Q: An exposed methionine on a target helix lies among the heavy-chain loops of this antibody Fv. The target is the lichenan-specific phosphotransferase enzyme IIA component from Bacillota.

Target sequence: MEILSMEQIVMELVVNGGNARSKAMAAIKAAKGGDFELAKEKIKEANEALNKAHDFQTSLIQKEAAGESLEISLLMVHAQDHLMNAMTVRDLAKEMVSMYEEFRK

Starting design: VH: QVQLVQSGAEVKKPGASVKVSCKASGYIFLFSIIHWVRQAPGQGLEWMGYIFNLFNETKYAQNFQDRVTMTRDTSISTAYMELSRLRSDDTAVYYCARENLDVYYGGGFDYWGQGTTVTVSS VL: DIVMSQSPSSLSASVGDRVTITCKSSQSIYDSYSKNTLLAWYQQKPGKSPKLLIYWASELQSGVPDRFSGSGSGTDFTLTISSLQPEDFATYYCQQSYDGVTFGQGTKLEIK

This is the structural model for those sequences.
């Protein structure tokens, strides 16, 4: 119902990206300790945070497609960079968890 | 790396005001909340309030609501805390501390200033 | 205000001991939006600023030795030092940031 300001969208991308990155790193730590159930739970939490960030991105894309003028700022570029880095860390964390699990066999 | 550098020690009379500065470096100042925490001699940590730099929004602890003002200047990455109508029991070390929203949501205060001693005496 | 109650208020222990400090909140500090428990632990040495040890109740801050750990959920939280070192002499504080910020009253750890 409410139209979000650019600053609010920037914050949501940064916060959810940061949480996703931290959860992905925690998953690696759990896997190193042999707790693969916890590692999988942490990856799931990272995915949920990324999904929230994606919803805010999608709202921006839909506004631009509907003809709204969007201002690009260094803050928005930073937020997008942060989010993309979090996605990469999440993908690598999934691979590292799988590797640790395989090594335990 | 990340630093919070506070202004120097102050000696004040009862009834005066004090303004402590906290200059941040090594990170994007707007993506943080600056908290102010004080510690009277021999006592624990007492939260005074925060300023949310991106939105220029403040929240004050109830005990300080009438006397404290928190501001920031984004052009020099500096936060300020001003406490008015000082009393002798305001003698304390005053800290600024960062809650960094760029890295962790709700991840505590990861960097603290060195503290500013404020002494209030007749 | 959410009250944070620490125990014990002080304790003495020897190098190598396992030390446990507890913290209880007057209500839940779990944030369902972020799925994080907004509890942190700090170490403060005399004349120094506090240092963050643990965030989200159980996550170890970068650069903190792994002999420190945090646990708990709901309203009951624990900081554990698995093998006490001479440099761990300090006062420890828990902190909630769910609704405003409240610190526990502190636990002074003395090493014999």
């Amino acid at each position: 119902m409410e139209i979000l300001s650019m600053e609010q969208i920037v914050m949501e991308l940064v916060v959810n990206g940061g949480n996703a990155r931290s959860k992905a790193m925690a998953a690696i730590k759990a896997a190193k300790g042999g707790d693969f159930e916890l590692a999988k739970e942490k990856i799931k939490e990272a995915n949920e945070a990324l999904n929230k960030a994606h919803d805010f991105q999608t709202s921006l894309i839909q506004k631009e497609a509907a003809g709204e003028s969007l201002e690009i700022s260094l803050l928005m570029v930073h937020a997008q960079d942060h989010l993309m880095n979090a996605m990469t860390v999440r993908d690598l964390a999934k691979e590292m968890v799988s590797m640790y699990e395989e090594f335990r066999k | 790396q990340v630093q919070l550098v506070q202004s120097g020690a102050e000696v004040k009379k009862p009834g005066a005001s004090v303004k402590v500065s906290c200059k941040a470096s090594g990170y994007i100042f707007l993506f943080s909340i600056i908290h102010w925490v004080r510690q009277a001699p021999g006592q624990g940590l007492e939260w005074m309030g925060y300023i949310f730099n991106l939105f220029n929004e403040t929240k004050y602890a109830q005990n300080f609501q009438d006397r404290v003002t928190m501001t920031r200047d984004t052009s020099i990455s500096t936060a300020y805390m001003e406490l008015s109508r000082l009393r002798s029991d305001d003698t304390a070390v005053y800290y600024c501390a960062r809650e960094n929203l760029d890295v962790y949501y709700g991840g505590g205060f990861d960097y603290w200033g060195q503290g500013t001693t404020v002494t209030v005496s007749s | 205000d959410i009250v944070m109650s620490q125990s014990p208020s002080s304790l003495s222990a020897s190098v190598g001991d396992r030390v446990t400090i507890t913290c209880k909140s007057s209500q839940s500090i779990y944030d369902s939006y972020s799925k994080n428990t907004l509890l942190a632990w700090y170490q403060q040495k005399p004349g120094k600023s506090p240092k963050l040890l643990i965030y989200w109740a159980s996550e170890l801050q970068s650069g903190v030795p792994d002999r420190f750990s945090g646990s708990g959920s709901g309203t009951d939280f624990t900081l554990t030092i698995s093998s006490l070192q001479p440099e761990d002499f300090a006062t420890y504080y828990c902190q909630q940031s769910y609704d405003g910020v409240t610190f526990g009253q502190g636990t002074k750890l003395e090493i014999k």

How should I read the comparisons?

A: Every structure and outcome here is a computed prediction, and none has been tested experimentally. Numbering runs sequentially along each chain, not by an antibody scheme. Binder residues are marked heavy-chain or light-chain, and the rest are the target's. Each variant is built on, and compared with, the best design so far, the incumbent.

Q: What does heavy-chain D102F do?

A: Predicted affinity decreases sharply. Heavy-chain Asp102, in CDR-H3, lies against target His78 and hydrogen-bonds to it, with a backbone hydrogen bond to His82. Phenylalanine is bulkier and has no hydrogen-bonding side chain, which may matter, but the variant cannot be placed reliably on the target.

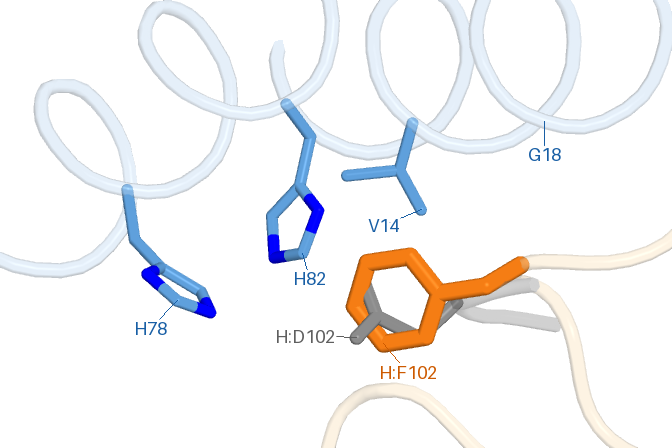
Heavy-chain D102F, with the old side chain gray, the new one orange, and target Val14, Gly18, His78 and His82 blue. In every panel, a dashed line is a polar contact in that particular model; the text counts only contacts that most of the models share.

Q: What about heavy-chain L54K with light-chain Y33K?

A: That is a far poorer predicted binder. Heavy-chain Leu54 rests on target Glu7 and Met11, the exposed methionine, while light-chain Tyr33 hydrogen-bonds to Glu12 and lies along Lys52. The variant's pose is uncertain, though positive charges plausibly sit badly beside a nonpolar methionine and another lysine.

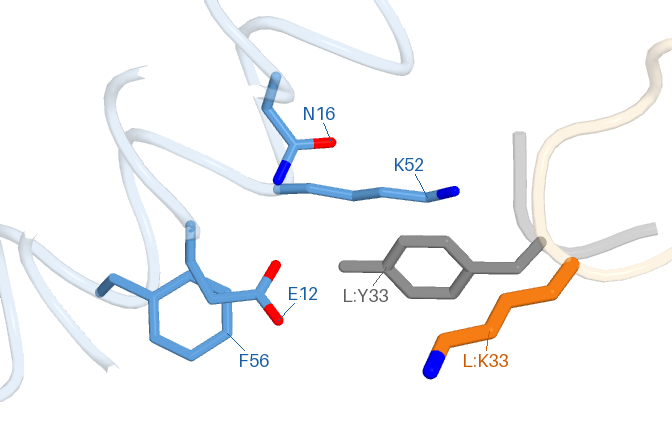
Light-chain Y33K, laid onto the earlier design's pose, with target Glu12, Asn16, Lys52 and Phe56.

Q: And heavy-chain D102S and Y105W with light-chain S34F?

A: They are predicted to destabilize the complex severely. They replace the aspartate bonded to target His78, a tyrosine resting on Val15, and a serine that grazes Asn19, Lys23 and Lys52. No dependable binding geometry emerges, so the contacts cannot show which edit is responsible.

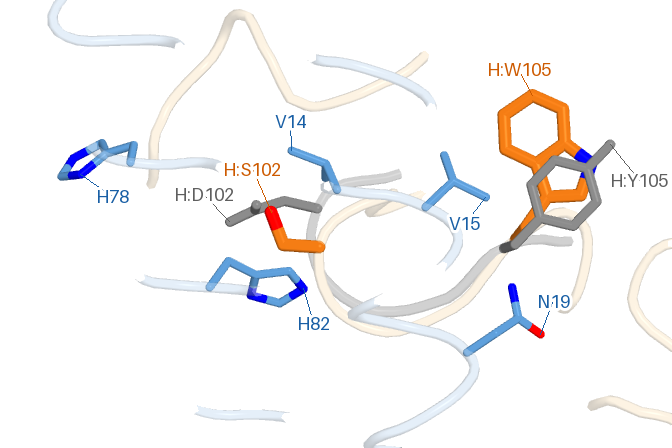
Heavy-chain D102S and Y105W with target Val14, Val15, Asn19, His78 and His82.

Q: How do heavy-chain F52N and L101I fare?

A: Predicted affinity falls steeply. Heavy-chain Phe52 leans on target Met11, whereas heavy-chain Leu101 only brushes Val14 and Val15. Losing nonpolar cover over the methionine could contribute, but the new pose is too uncertain to tell.

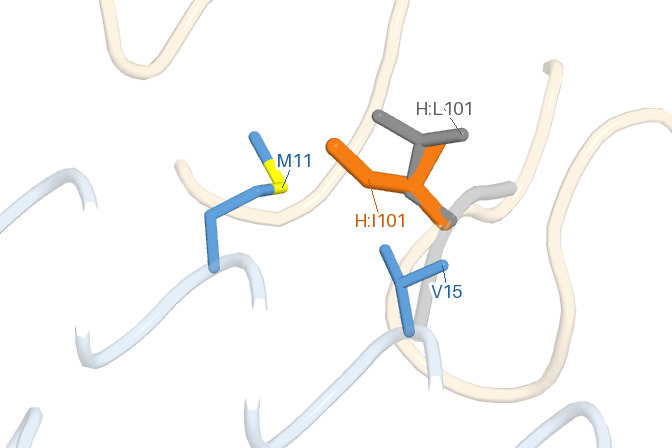
Heavy-chain L101I beside target Met11 and Val15.

Q: What happens with heavy-chain F31L and Y104N?

A: This variant is a far better predicted binder and becomes the incumbent. Heavy-chain Asn104 hydrogen-bonds to target Ser22, which the tyrosine hardly reaches. Heavy-chain Leu31 keeps the phenylalanine's contacts with Val14 and Leu75 but gives up Val10 and His78. Nearby, heavy-chain Leu101 settles onto Val15 and heavy-chain Tyr105 onto Met11, while heavy-chain Leu30 leaves Leu75. Smaller side chains may let the loops seat better, though neither edit can be credited alone.

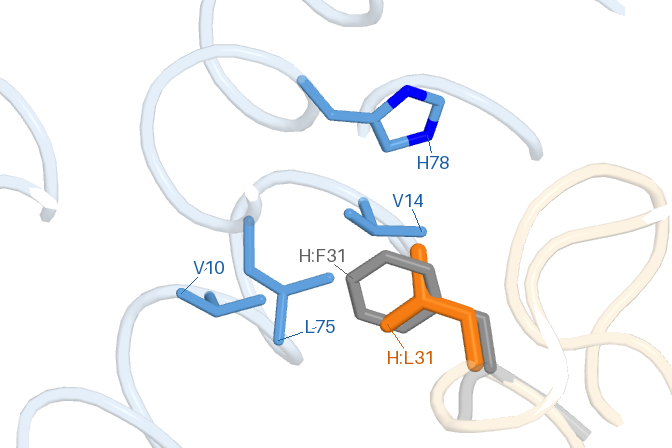
Heavy-chain F31L among target Val10, Val14, Leu75 and His78.

Q: What does heavy-chain F52N do by itself?

A: It is predicted to destabilize the complex. The phenylalanine ring lies on target Met11, but asparagine finds no lasting partner, and heavy-chain Leu101 slips off Val15. In this background, the ring's contact with methionine appears useful.

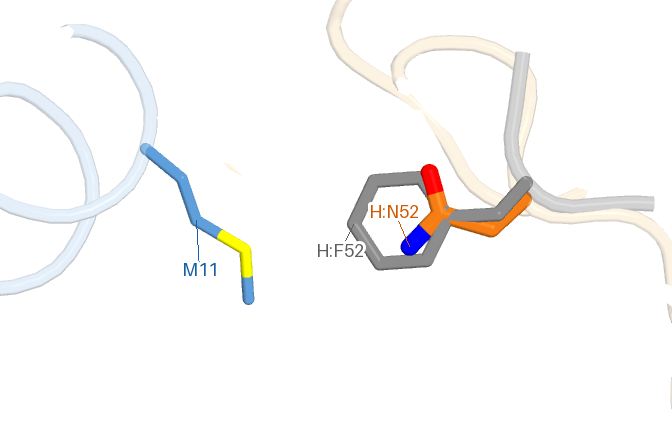
Heavy-chain F52N beside target Met11.

Q: How about heavy-chain F55H with light-chain W56N?

A: Predicted affinity decreases. Heavy-chain Phe55 spans target Glu7, Gln8 and Met11, while histidine merely skims Glu7. Light-chain Trp56 covers Asn19, Ser22 and Lys23, and asparagine holds none of them. The bond from heavy-chain Asn104 to Ser22 also goes. The lost coverage seems to outweigh new light-chain contacts with target Asn16 and Glu45.

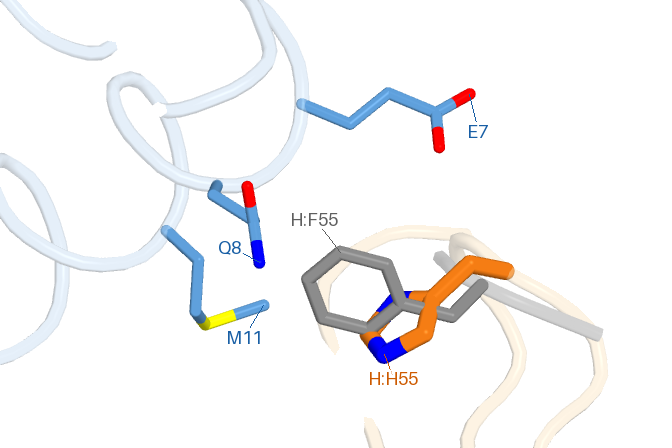
Heavy-chain F55H with target Glu7, Gln8 and Met11.

Q: And heavy-chain F55A and D102T with light-chain N36D?

A: The result is a much poorer predicted binder. Heavy-chain Ala55 loses the patch around target Met11. Heavy-chain Thr102 still touches Val14 and His82 but lacks the hydrogen bonds to the histidines. Light-chain Asp36 trades hydrogen bonds to Asn19 and Lys23 for a salt bridge to Lys23, bringing its negative charge close to Glu45. Any of these could contribute.

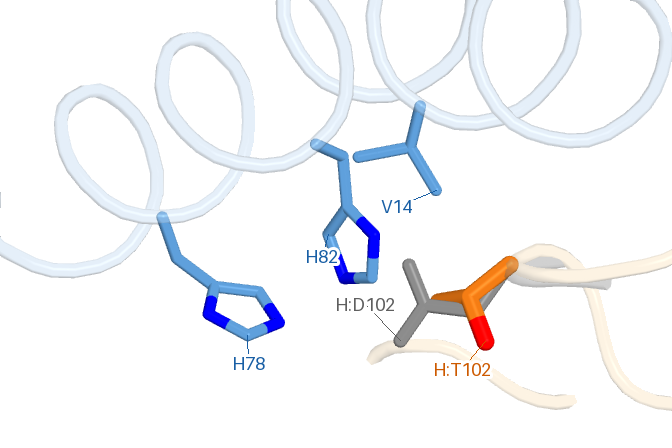
Heavy-chain D102T with target Val14, His78 and His82.

Q: What comes of heavy-chain L101V?

A: Predicted affinity is essentially unchanged, so the incumbent stays. Leucine rests on target Val15, while the shorter valine only grazes Met11, Val14 and Val15. Other contacts shift in both directions, and close packing at this position appears dispensable.

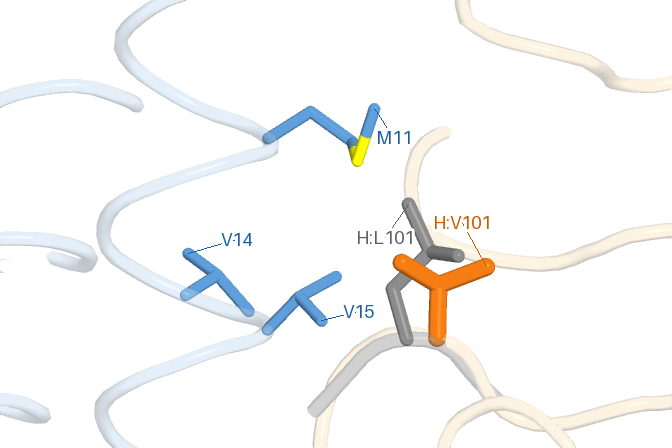
Heavy-chain L101V near target Met11, Val14 and Val15.

Q: What about heavy-chain D102T with light-chain W56Q?

A: The pair is predicted to destabilize the complex greatly. Threonine keeps target Val14 and the backbone bond to His82 but loses the hydrogen bond to His78. Glutamine replaces none of the tryptophan's contact with Asn19, Ser22 and Lys23. Both threonine variants lack the His78 bond, which suggests it matters, although each carries other edits.

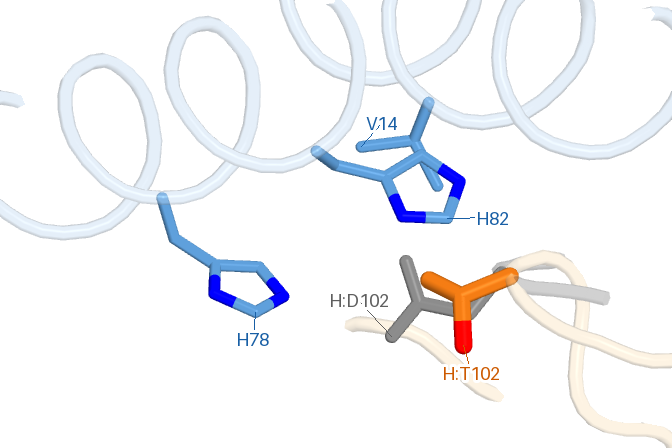
Heavy-chain D102T beside target Val14, His78 and His82.

Q: How do heavy-chain F52N, F55L and V103Y do together?

A: Predicted affinity increases, and all three edits pass into the new incumbent. Heavy-chain Tyr103 gives up the valine's backbone bond to target Ser22 and lies against Arg21 and His82, whose flat groups suit an aromatic ring. Heavy-chain Leu55 retains Glu7, Gln8 and Met11, while heavy-chain Asn52 scarcely reaches Met11. Among other shifts, heavy-chain Leu54 gains Val10. Since heavy-chain F52N alone is unfavorable, its companions probably compensate for it.

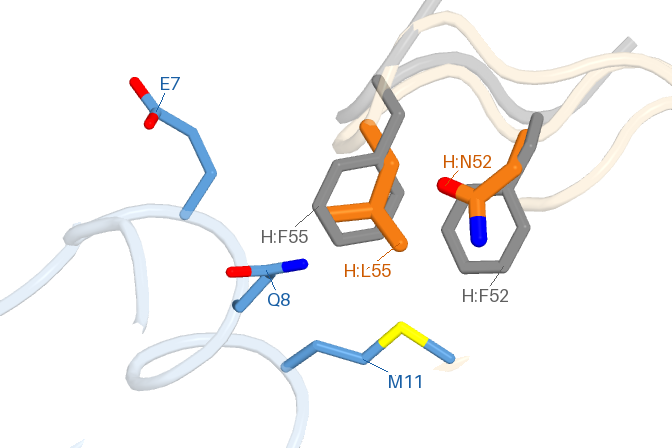
Heavy-chain F55L and F52N with target Glu7, Gln8 and Met11.

Q: What does heavy-chain Y105K do?

A: It makes a poorer predicted binder. Tyrosine covers target Met11 and Val15, whereas lysine makes only a backbone hydrogen bond to Ser22, and heavy-chain Asn104 loses its own bond there. Heavy-chain Leu101 picks up Met11, but apparently cannot replace the ring on that nonpolar surface.

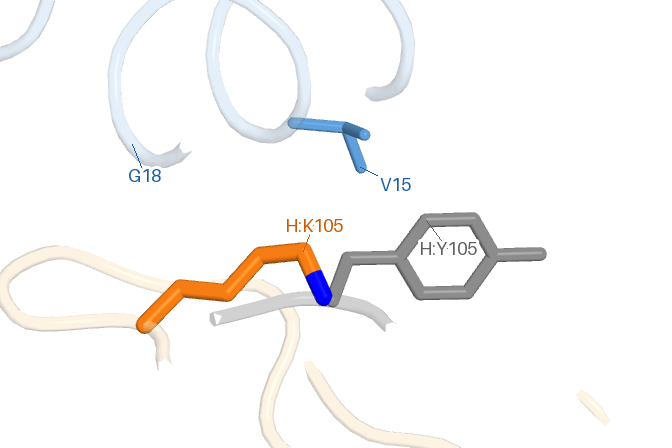
Heavy-chain Y105K, with the old binder laid onto the new pose, near target Val15 and Gly18.

Q: And heavy-chain Y103V, N104H and Y105R?

A: Predicted affinity goes down. Valine loses the tyrosine's hold on target Arg21 and His82, histidine loses the hydrogen bond to Ser22, and arginine keeps Val15 but not Met11. CDR-H3 seems to loosen along this stretch, with no single edit isolated as the cause.

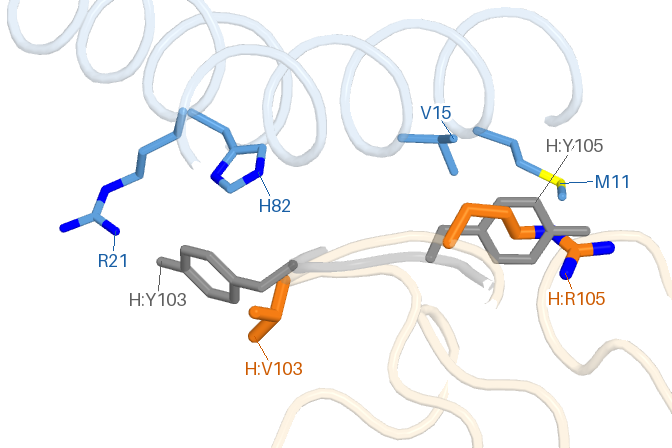
Heavy-chain Y103V and Y105R with target Met11, Val15, Arg21 and His82.

Q: What happens with heavy-chain D102E?

A: It is predicted to stabilize the complex and joins the incumbent. Glutamate preserves the packing and hydrogen bond at target His78 and the backbone bond to His82, and adds contact with Val14. Heavy-chain Leu101 also regains Val15. The extra methylene plausibly lets the side chain lie on the valine while its carboxylate still engages the histidine.

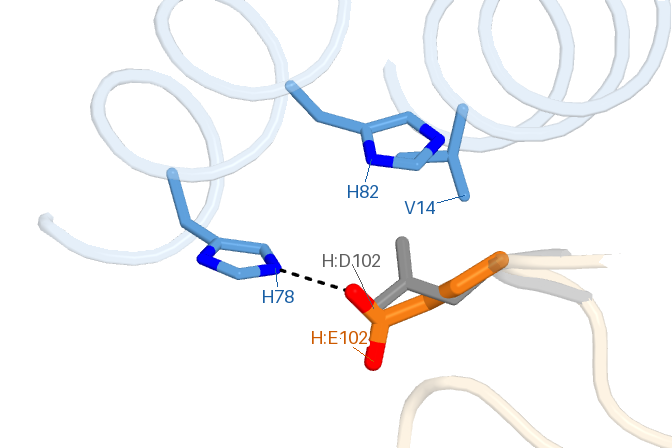
Heavy-chain D102E with target Val14, His78 and His82.

Q: How about heavy-chain I28F and L101Y?

A: This variant is a poorer predicted binder. Phenylalanine touches target His78 as isoleucine does, and tyrosine extends the leucine's contact from Val15 to Met11 and Val14. The contacts do not clearly explain the decline, though heavy-chain Glu102 stops lying against His78, so the larger rings may disturb it.

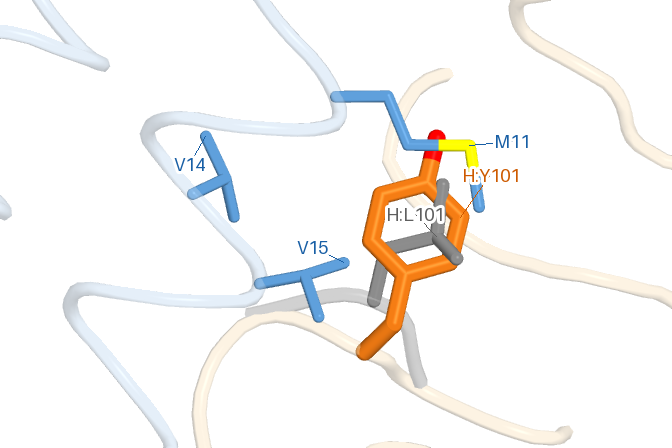
Heavy-chain L101Y beside target Met11, Val14 and Val15.

Q: And heavy-chain L31I with L54S?

A: Predicted affinity decreases greatly. Isoleucine keeps target Leu75 and adds Val14 and His78. Serine, however, only brushes Glu7 and Met11, where heavy-chain Leu54 covers both along with Val10, and heavy-chain Tyr105 also leaves Met11. Uncovering the methionine is a plausible cause, but the edits are not separated.

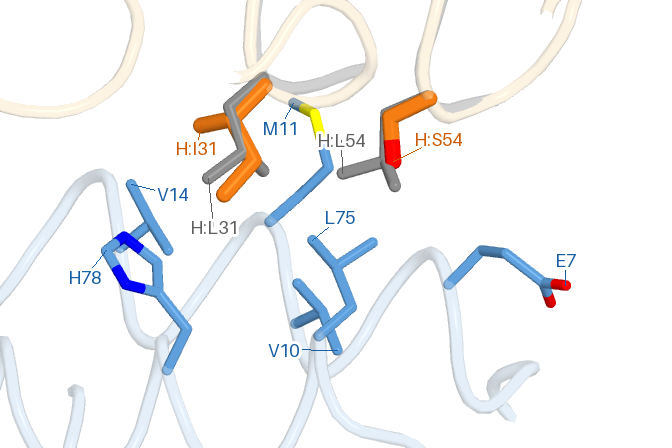
Heavy-chain L31I and L54S with target Glu7, Val10, Met11, Val14, Leu75 and His78.

Q: Which design ranks highest overall?

A: The incumbent carrying heavy-chain F31L, F52N, F55L, D102E, V103Y and Y104N, with the light chain unchanged. It is a far better predicted binder than the start, and its interface is modelled with confidence.

Final design: VH: QVQLVQSGAEVKKPGASVKVSCKASGYIFLLSIIHWVRQAPGQGLEWMGYINNLLNETKYAQNFQDRVTMTRDTSISTAYMELSRLRSDDTAVYYCARENLEYNYGGGFDYWGQGTTVTVSS VL: DIVMSQSPSSLSASVGDRVTITCKSSQSIYDSYSKNTLLAWYQQKPGKSPKLLIYWASELQSGVPDRFSGSGSGTDFTLTISSLQPEDFATYYCQQSYDGVTFGQGTKLEIK

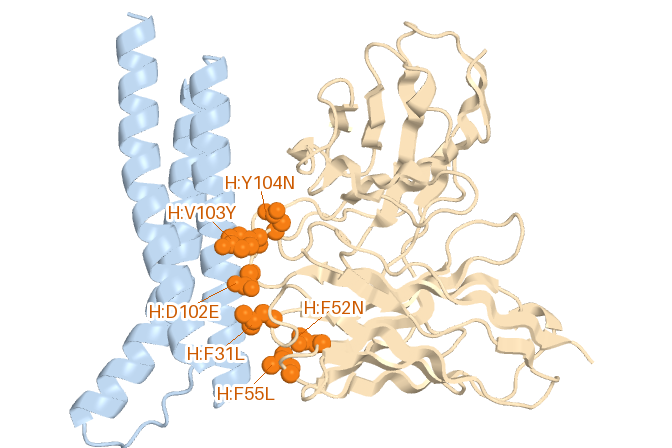
The whole final complex, with the target pale blue, the binder pale orange and side chains that differ from the start as orange spheres.

Q: What does this target want from a binder?

A: The predictions favor nonpolar cover over target Met11 and its neighbors, supplied by heavy-chain Leu54, Leu55 and Tyr105. At target His78 they favor an acidic hydrogen-bond partner in heavy-chain position 102, with glutamate ahead of aspartate. With support only from combined edits, they also favor heavy-chain Leu31 against Leu75, aromatic heavy-chain Tyr103 against Arg21 and His82, and small, polar heavy-chain Asn104 at Ser22.

The light chain serves the more polar side of the site. Light-chain Tyr33, Ser34 and Asn36 supply hydrogen bonds, light-chain Lys35 pairs with target Glu48, and light-chain Trp56 rests on Ser22.

The predictions generally disfavor variants that put small, polar or charged side chains over Met11, remove the acid facing His78, or replace light-chain Trp56 with a smaller polar residue. Added bulk is no guarantee either, since a side chain can touch more of the target while the variant's predicted affinity falls.